# A nanobody meets LC3C, residue by residue

We start with a 117-residue nanobody that has no well-defined predicted position on its target, microtubule-associated protein 1 light chain 3 gamma (LC3C) from Osteoglossocephalai. All structures here are computed, and binding effects are judged from the modelled interfaces rather than measured.

Here is the target: MAPFEKSMEMMPFKQRKCLATRKDEVCSIRSKFPNKLPVIVERYIREKTLPLLDKTKFLVPSELTLGQFLCLLRNKIALDSSQTLFLLVAEKSMSCMSSSMGDIYSHHRDADGFLYITYASQEVFGAPQLAARLPS

And here is the starting nanobody: EVQLVESGGGLVQPGRSLTLSCAASGFNSGSYLMGWYRQAPGKQRELVAAIFASETGYADSVKGRFTISRDNAKNSIYLQMNSLRPEDTALYYCAADPLFWGGPDYWGQGTQVTVSS

Structure prediction before any mutation:
């Protein structure tokens, strides 16, 4: 990957694309997949140990539980069972693994139509957060 | 060479049960959200049940009646459908979804479930 393209991919999604573009992306994908939720998953900017995901844009069924999504993210990051994954969901505390992604989306989606999730290896101090920890 | 093969569909009376099977080959289904989808005539395809590791999820319309399960040794998933209703009539698909932009990577051919008296 070229250095410029790599640097751009490390910028937060909201800083890489303007609001109008982000809204257009949500509108376009939801017309094709109305029962799926557009989700942005990004590594916490000061995270030191967890790898970057190859892709940050997800299309998530509304019936999926938070626990299922967390397990799938652990697999994509290639975490072993001893490594902890914390999630910050739309600056709000989300601890119920049985919550559907549809309910989380309806309560925490951004004004652009995306749901933003941040991941980290430890609890984020001084920032809006809650970590969803999935032991299995 | 990747395949998802559904089986177990059929014609049943309301209130009866069916078990659907989906055999995966040519890939490691453990890296995917495995799910059952259904499409009734004139409707969009909808997710009915999904499984990843030990975590399961269900559409509200089937909670308490349908159960998804997995057999890792056979690289297979199953859908136990109890208390079937006429509105469960649909073509049922197995799918493997990495949850990236664009939807599932792999789909089966579908198996028909018809619930009528």
């Amino acid at each position: 990957m070229a250095p410029f393209e790599k640097s751009m991919e490390m910028m937060p999604f909201k800083q890489r694309k303007c609001l109008a573009t982000r809204k257009d992306e949500v509108c376009s994908i939801r017309s094709k997949f109305p029962n799926k939720l557009p989700v942005i998953v990004e590594r916490y900017i000061r995270e030191k140990t967890l790898p970057l995901l190859d892709k940050t844009k997800f299309l998530v069924p509304s019936e999926l539980t938070l626990g299922q999504f967390l397990c799938l993210l652990r697999n994509k990051i290639a975490l072993d069972s001893s490594q902890t994954l914390f999630l910050l969901v739309a600056e709000k505390s989300m601890s119920c693994m049985s919550s559907s992604m549809g309910d989380i989306y309806s309560h925490h989606r951004d004004a652009d139509g995306f749901l933003y999730i941040t991941y980290a290896s430890q609890e984020v101090f001084g920032a809006p957060q809650l970590a969803a920890r999935l032991p299995s | 060479e990747v395949q998802l093969v559904e089986s177990g569909g059929g014609l049943v009376q309301p209130g009866r049960s069916l078990t659907l099977s989906c055999a995966a080959s040519g890939f490691n289904s453990g890296s995917y959200l495995m799910g059952w989808y259904r499409q009734a005539p004139g409707k969009q395809r909808e997710l009915v049940a999904a499984i990843f590791a030990s975590e399961t999820g269900y559409a509200d319309s089937v909670k308490g009646r349908f159960t998804i399960s997995r057999d890792n040794a056979k690289n297979s998933i199953y859908l136990q459908m109890n208390s079937l209703r006429p509105e469960d009539t649909a073509l049922y698909y197995c799918a493997a979804d990495p949850l990236f932009w664009g939807g599932p990577d792999y789909w089966g051919q579908g198996t028909q479930v018809t619930v009528s008296s």

Numbering runs sequentially along each chain, without an antibody scheme. Each nanobody mutant is made from, and compared with, the baseline, our best design so far.

## The middle of CDR3

Let's begin in CDR3 with W101I, where predicted affinity is lower. Neither version can be placed reliably, so no contacts explain the difference. We keep the tryptophan.

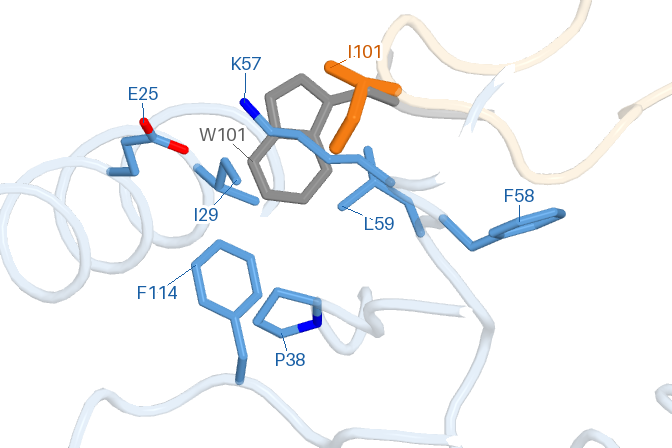
W101I, with the old side chain in gray, the new one in orange, and target residues including I29, P38 and F114 in blue. Each close-up shows one of several predicted models, with close polar atoms joined by dashes; only those that persist from model to model count as bonds in the text.

Next door, F100E is expected to be a far stronger binder, and it becomes the baseline. The nanobody now has a definite position, with E100 lying against target K55 and forming salt bridges to both K55 and K76. A negative charge probably suits these lysines much better than a phenyl ring does.

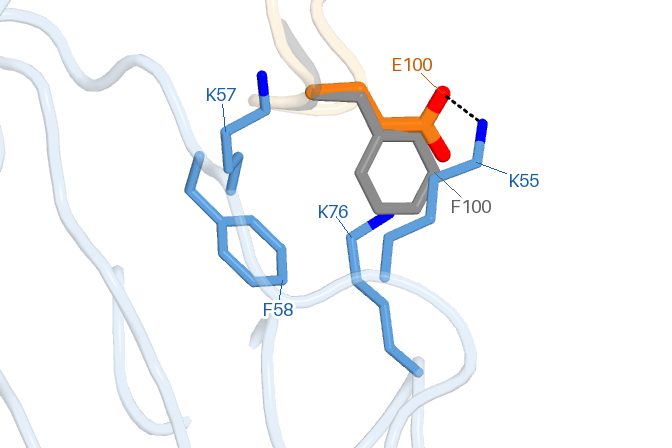
F100E beside target K55, K57, F58 and K76.

On this background, W101F is computed to be strongly unfavorable. In the baseline, W101 rests against target E25, I29, P38, K57, F58, L59 and F114, a largely hydrophobic pocket. With phenylalanine, the placement becomes uncertain again, which suggests that a single ring is too small for the site.

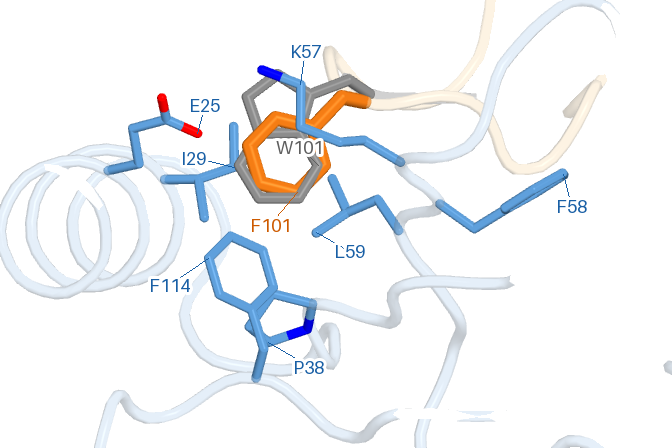
W101F among target residues including I29, P38, L59 and F114.

## CDR2 and the strand contacts of CDR3

In CDR2, F52L lowers predicted affinity. F52 lies on a target helix, touching C71, L72 and N75, whereas the leucine mutant has no dependable placement. The flat ring may cover that surface better than a branched chain can, and it stays.

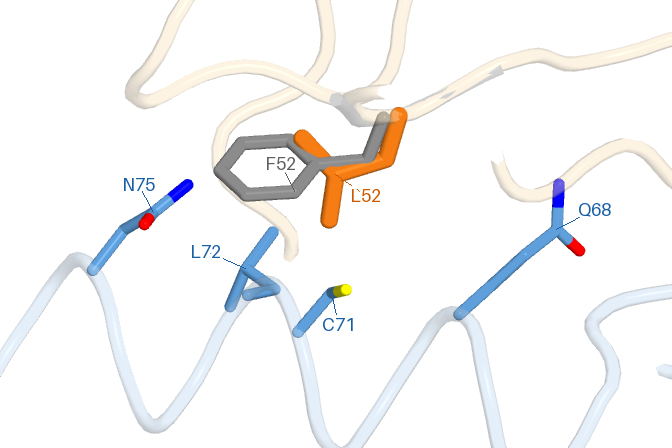
F52L with target Q68, C71, L72 and N75.

Back in CDR3, E100D shortens the acid by one carbon, and predicted affinity is higher. The salt bridges to target K55 and K76 give way to a hydrogen bond between the backbones of D100 and target L59. Perhaps the shorter side chain lets the loop settle along this strand. We carry D100 forward.

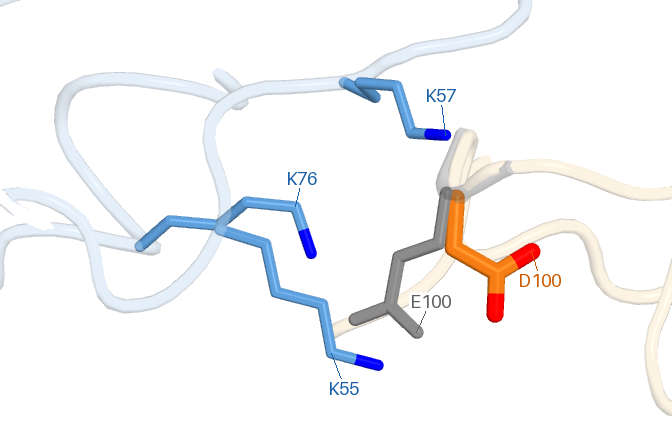
E100D near target K55, K57 and K76.

What about L99Y? We expect a much weaker binder. L99 does two jobs, pairing its backbone with target L59 while its side chain nestles among V60, P61, F69 and L72. With tyrosine, the model cannot settle on a complex, plausibly because the larger, polar-tipped ring fits this hydrophobic hollow poorly.

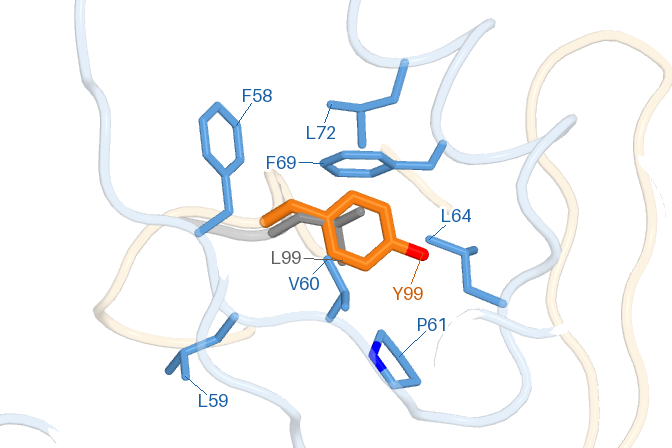
L99Y among target residues including L59, V60, F69 and L72.

G57S, in CDR2, is computed to be favorable and joins the baseline. Glycine only grazes target Q68, while serine makes a hydrogen bond to it. That added polar contact, at little cost in bulk, is the likely benefit.

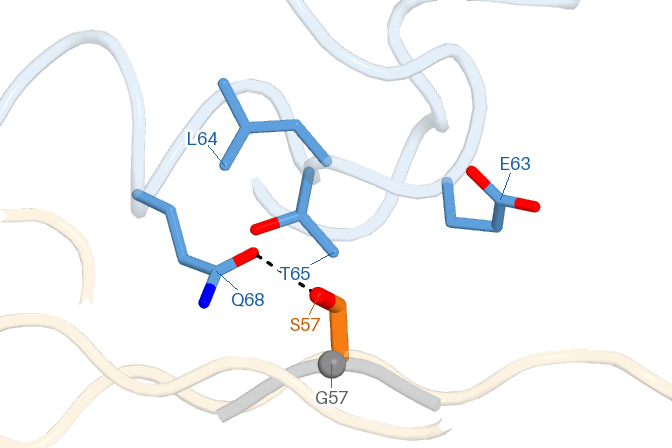
G57S with target E63, L64, T65 and Q68.

With G102L, in CDR3, predicted affinity is far lower. The backbone of G102 hydrogen-bonds to target K36, but leucine holds no lasting contact, and the bond from D100 to target L59 disappears too. Glycine may permit a loop shape that leucine cannot adopt.

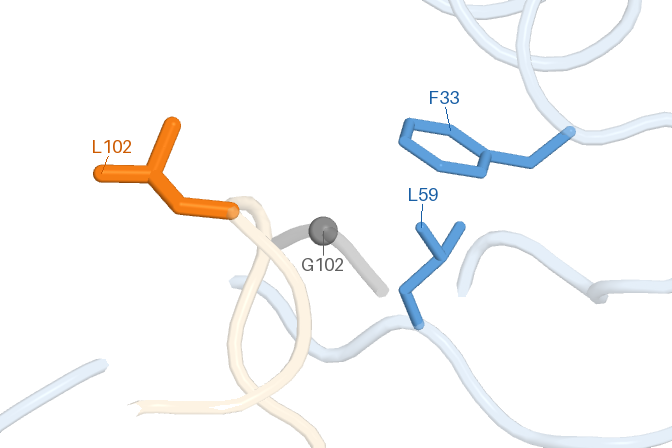
G102L with target F33 and L59.

D100I is expected to be a weaker binder. Isoleucine leans on target K55 in place of the backbone bond to L59. Neighboring W101 gains contact with target E25 and a backbone bond to K57, apparently without making up the loss. Since glutamate also beats phenylalanine here, these lysine-rich surroundings seem to prefer an acid.

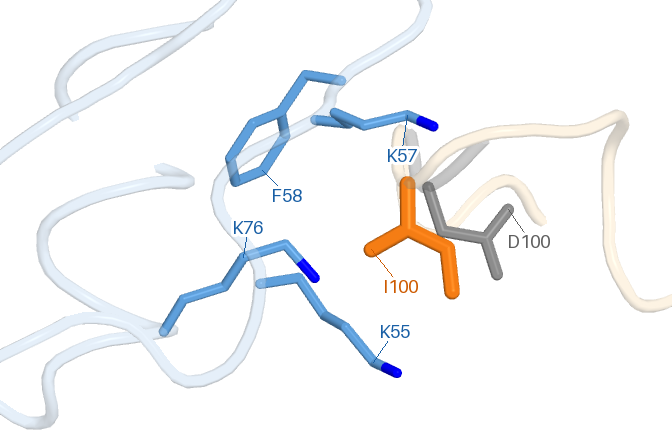
D100I beside target K55, K57, F58 and K76.

## CDR1, CDR2 and the framework

Turning to CDR1, L33W is computed to be highly unfavorable. L33 touches target L64, and tryptophan adds contact with P61 and a hydrogen bond to Q68. Elsewhere, though, framework L47 leaves target P61, A50 loses its backbone bond to target Q68, and F52 loses target N75. The large ring appears to win its contacts by displacing its neighbors.

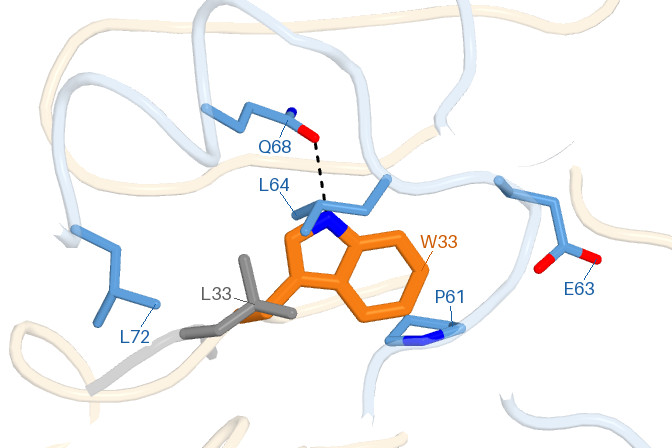
L33W with target P61, E63, L64, Q68 and L72.

T56P, in CDR2, gives higher predicted affinity, so we adopt it. Threonine merely brushes target T65 and Q68, and proline brushes only Q68, so local contacts explain little. Farther away, framework R45 gains a backbone hydrogen bond to target N35. A stiffer CDR2 might adjust how the whole nanobody sits.

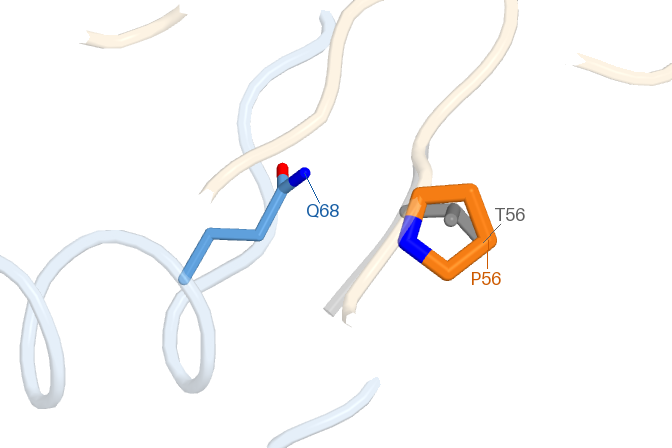
T56P near target Q68.

Now take L33Y, which is expected to bind much more weakly. In this baseline L33 touches target P61 and L64, and so does tyrosine. However, the backbone bonds from R45 to target N35 and from P98 to target K76 are lost, as is the contact of L99 with target V60. Both aromatics tried here seem too bulky for the surrounding interface.

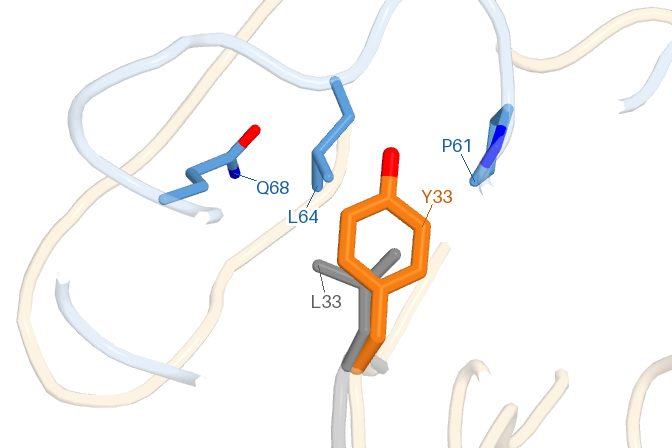
L33Y with target P61, L64 and Q68.

## Along CDR3 and out to CDR1

For D97I, in CDR3, predicted affinity drops sharply. Aspartate forms a salt bridge with target K36, whereas isoleucine sits against target P61, which L33 and L47 both lose. The R45 bond to target N35 also goes. Although nanobody D105 takes over the salt bridge and E55 reaches target C71, the arrangement held by D97 looks hard to replace.

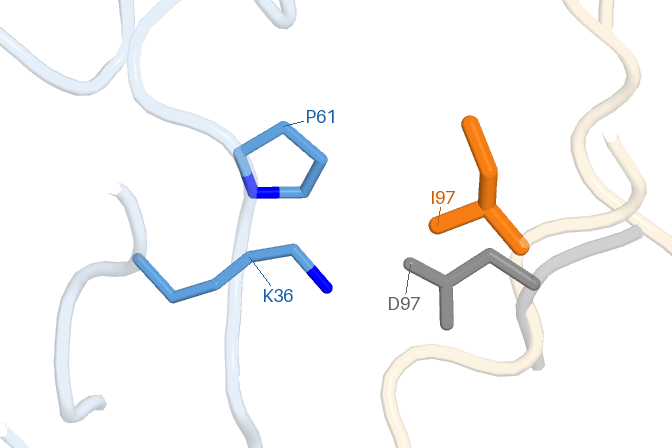
D97I with target K36 and P61.

One residue along, P98E is computed to be very unfavorable. Either residue makes a backbone hydrogen bond to target K76. But D100 trades its backbone bond to target L59 for a salt bridge with K55, and R45 loses target N35. Proline's rigidity probably keeps the loop aligned with the strand.

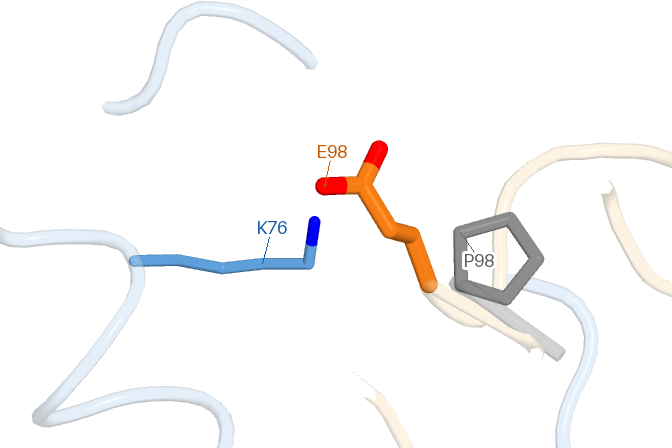
P98E beside target K76.

G30T, in CDR1, leaves predicted affinity essentially unchanged. Neither residue makes a persistent contact with the target, which fits the result. The baseline keeps glycine.

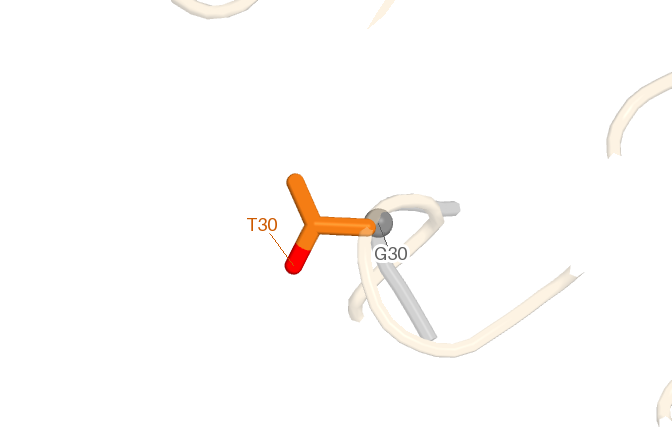
G30T, with no target residue close enough to be drawn.

In CDR3, W101V is expected to be a far weaker binder. Tryptophan contacts target I29, P38, K57, F58, L59 and F114, while valine leaves the nanobody without a reliable position. Like isoleucine and phenylalanine, it presumably cannot fill the space that the indole occupies.

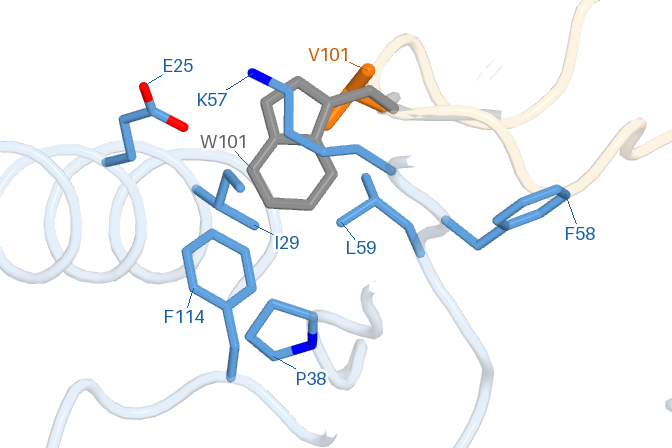
W101V among target residues including I29, P38, L59 and F114.

## The interface as a whole

The best design is T56P/G57S/F100D. Its interface is confidently modelled, and its predicted affinity is far higher than that of the start.

Its sequence is: EVQLVESGGGLVQPGRSLTLSCAASGFNSGSYLMGWYRQAPGKQRELVAAIFASEPSYADSVKGRFTISRDNAKNSIYLQMNSLRPEDTALYYCAADPLDWGGPDYWGQGTQVTVSS

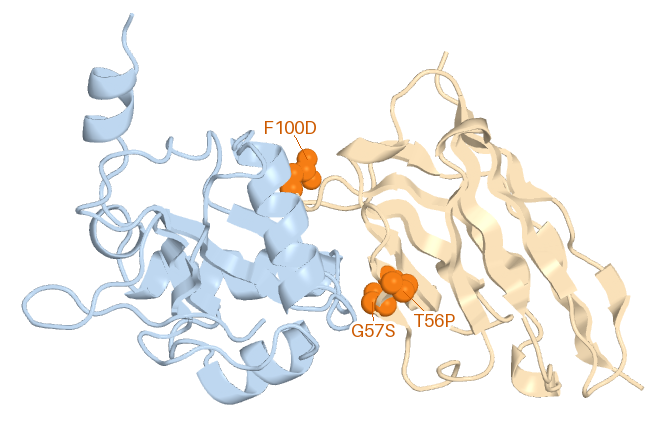
The final complex, with the target in pale blue, the nanobody in pale orange, and side chains that differ from the start as orange spheres.

So what does this target want? The predictions favor a CDR3 with two hydrophobic anchors: tryptophan at 101 for the pocket around target I29, P38 and F114, and leucine at 99 against target V60, L64, F69 and L72. Between them they favor an acid, preferably aspartate, with the backbones of 99 and 100 both bonded to target L59. Around this core, they favor keeping D97 for its salt bridge to target K36, along with P98 and G102, which probably shape the loop.

In CDR2, the models prefer an aromatic F52 on the target helix, proline at 56, and a small hydrogen-bonding serine at 57 facing target Q68. In CDR1, they prefer a modest leucine at 33.

The predictions argue against shrinking 101, putting aromatics at 33 or 99, and placing hydrophobic side chains at 97, 100 or 102. They also disfavor gaining a local contact at the expense of backbone hydrogen bonds elsewhere in the interface.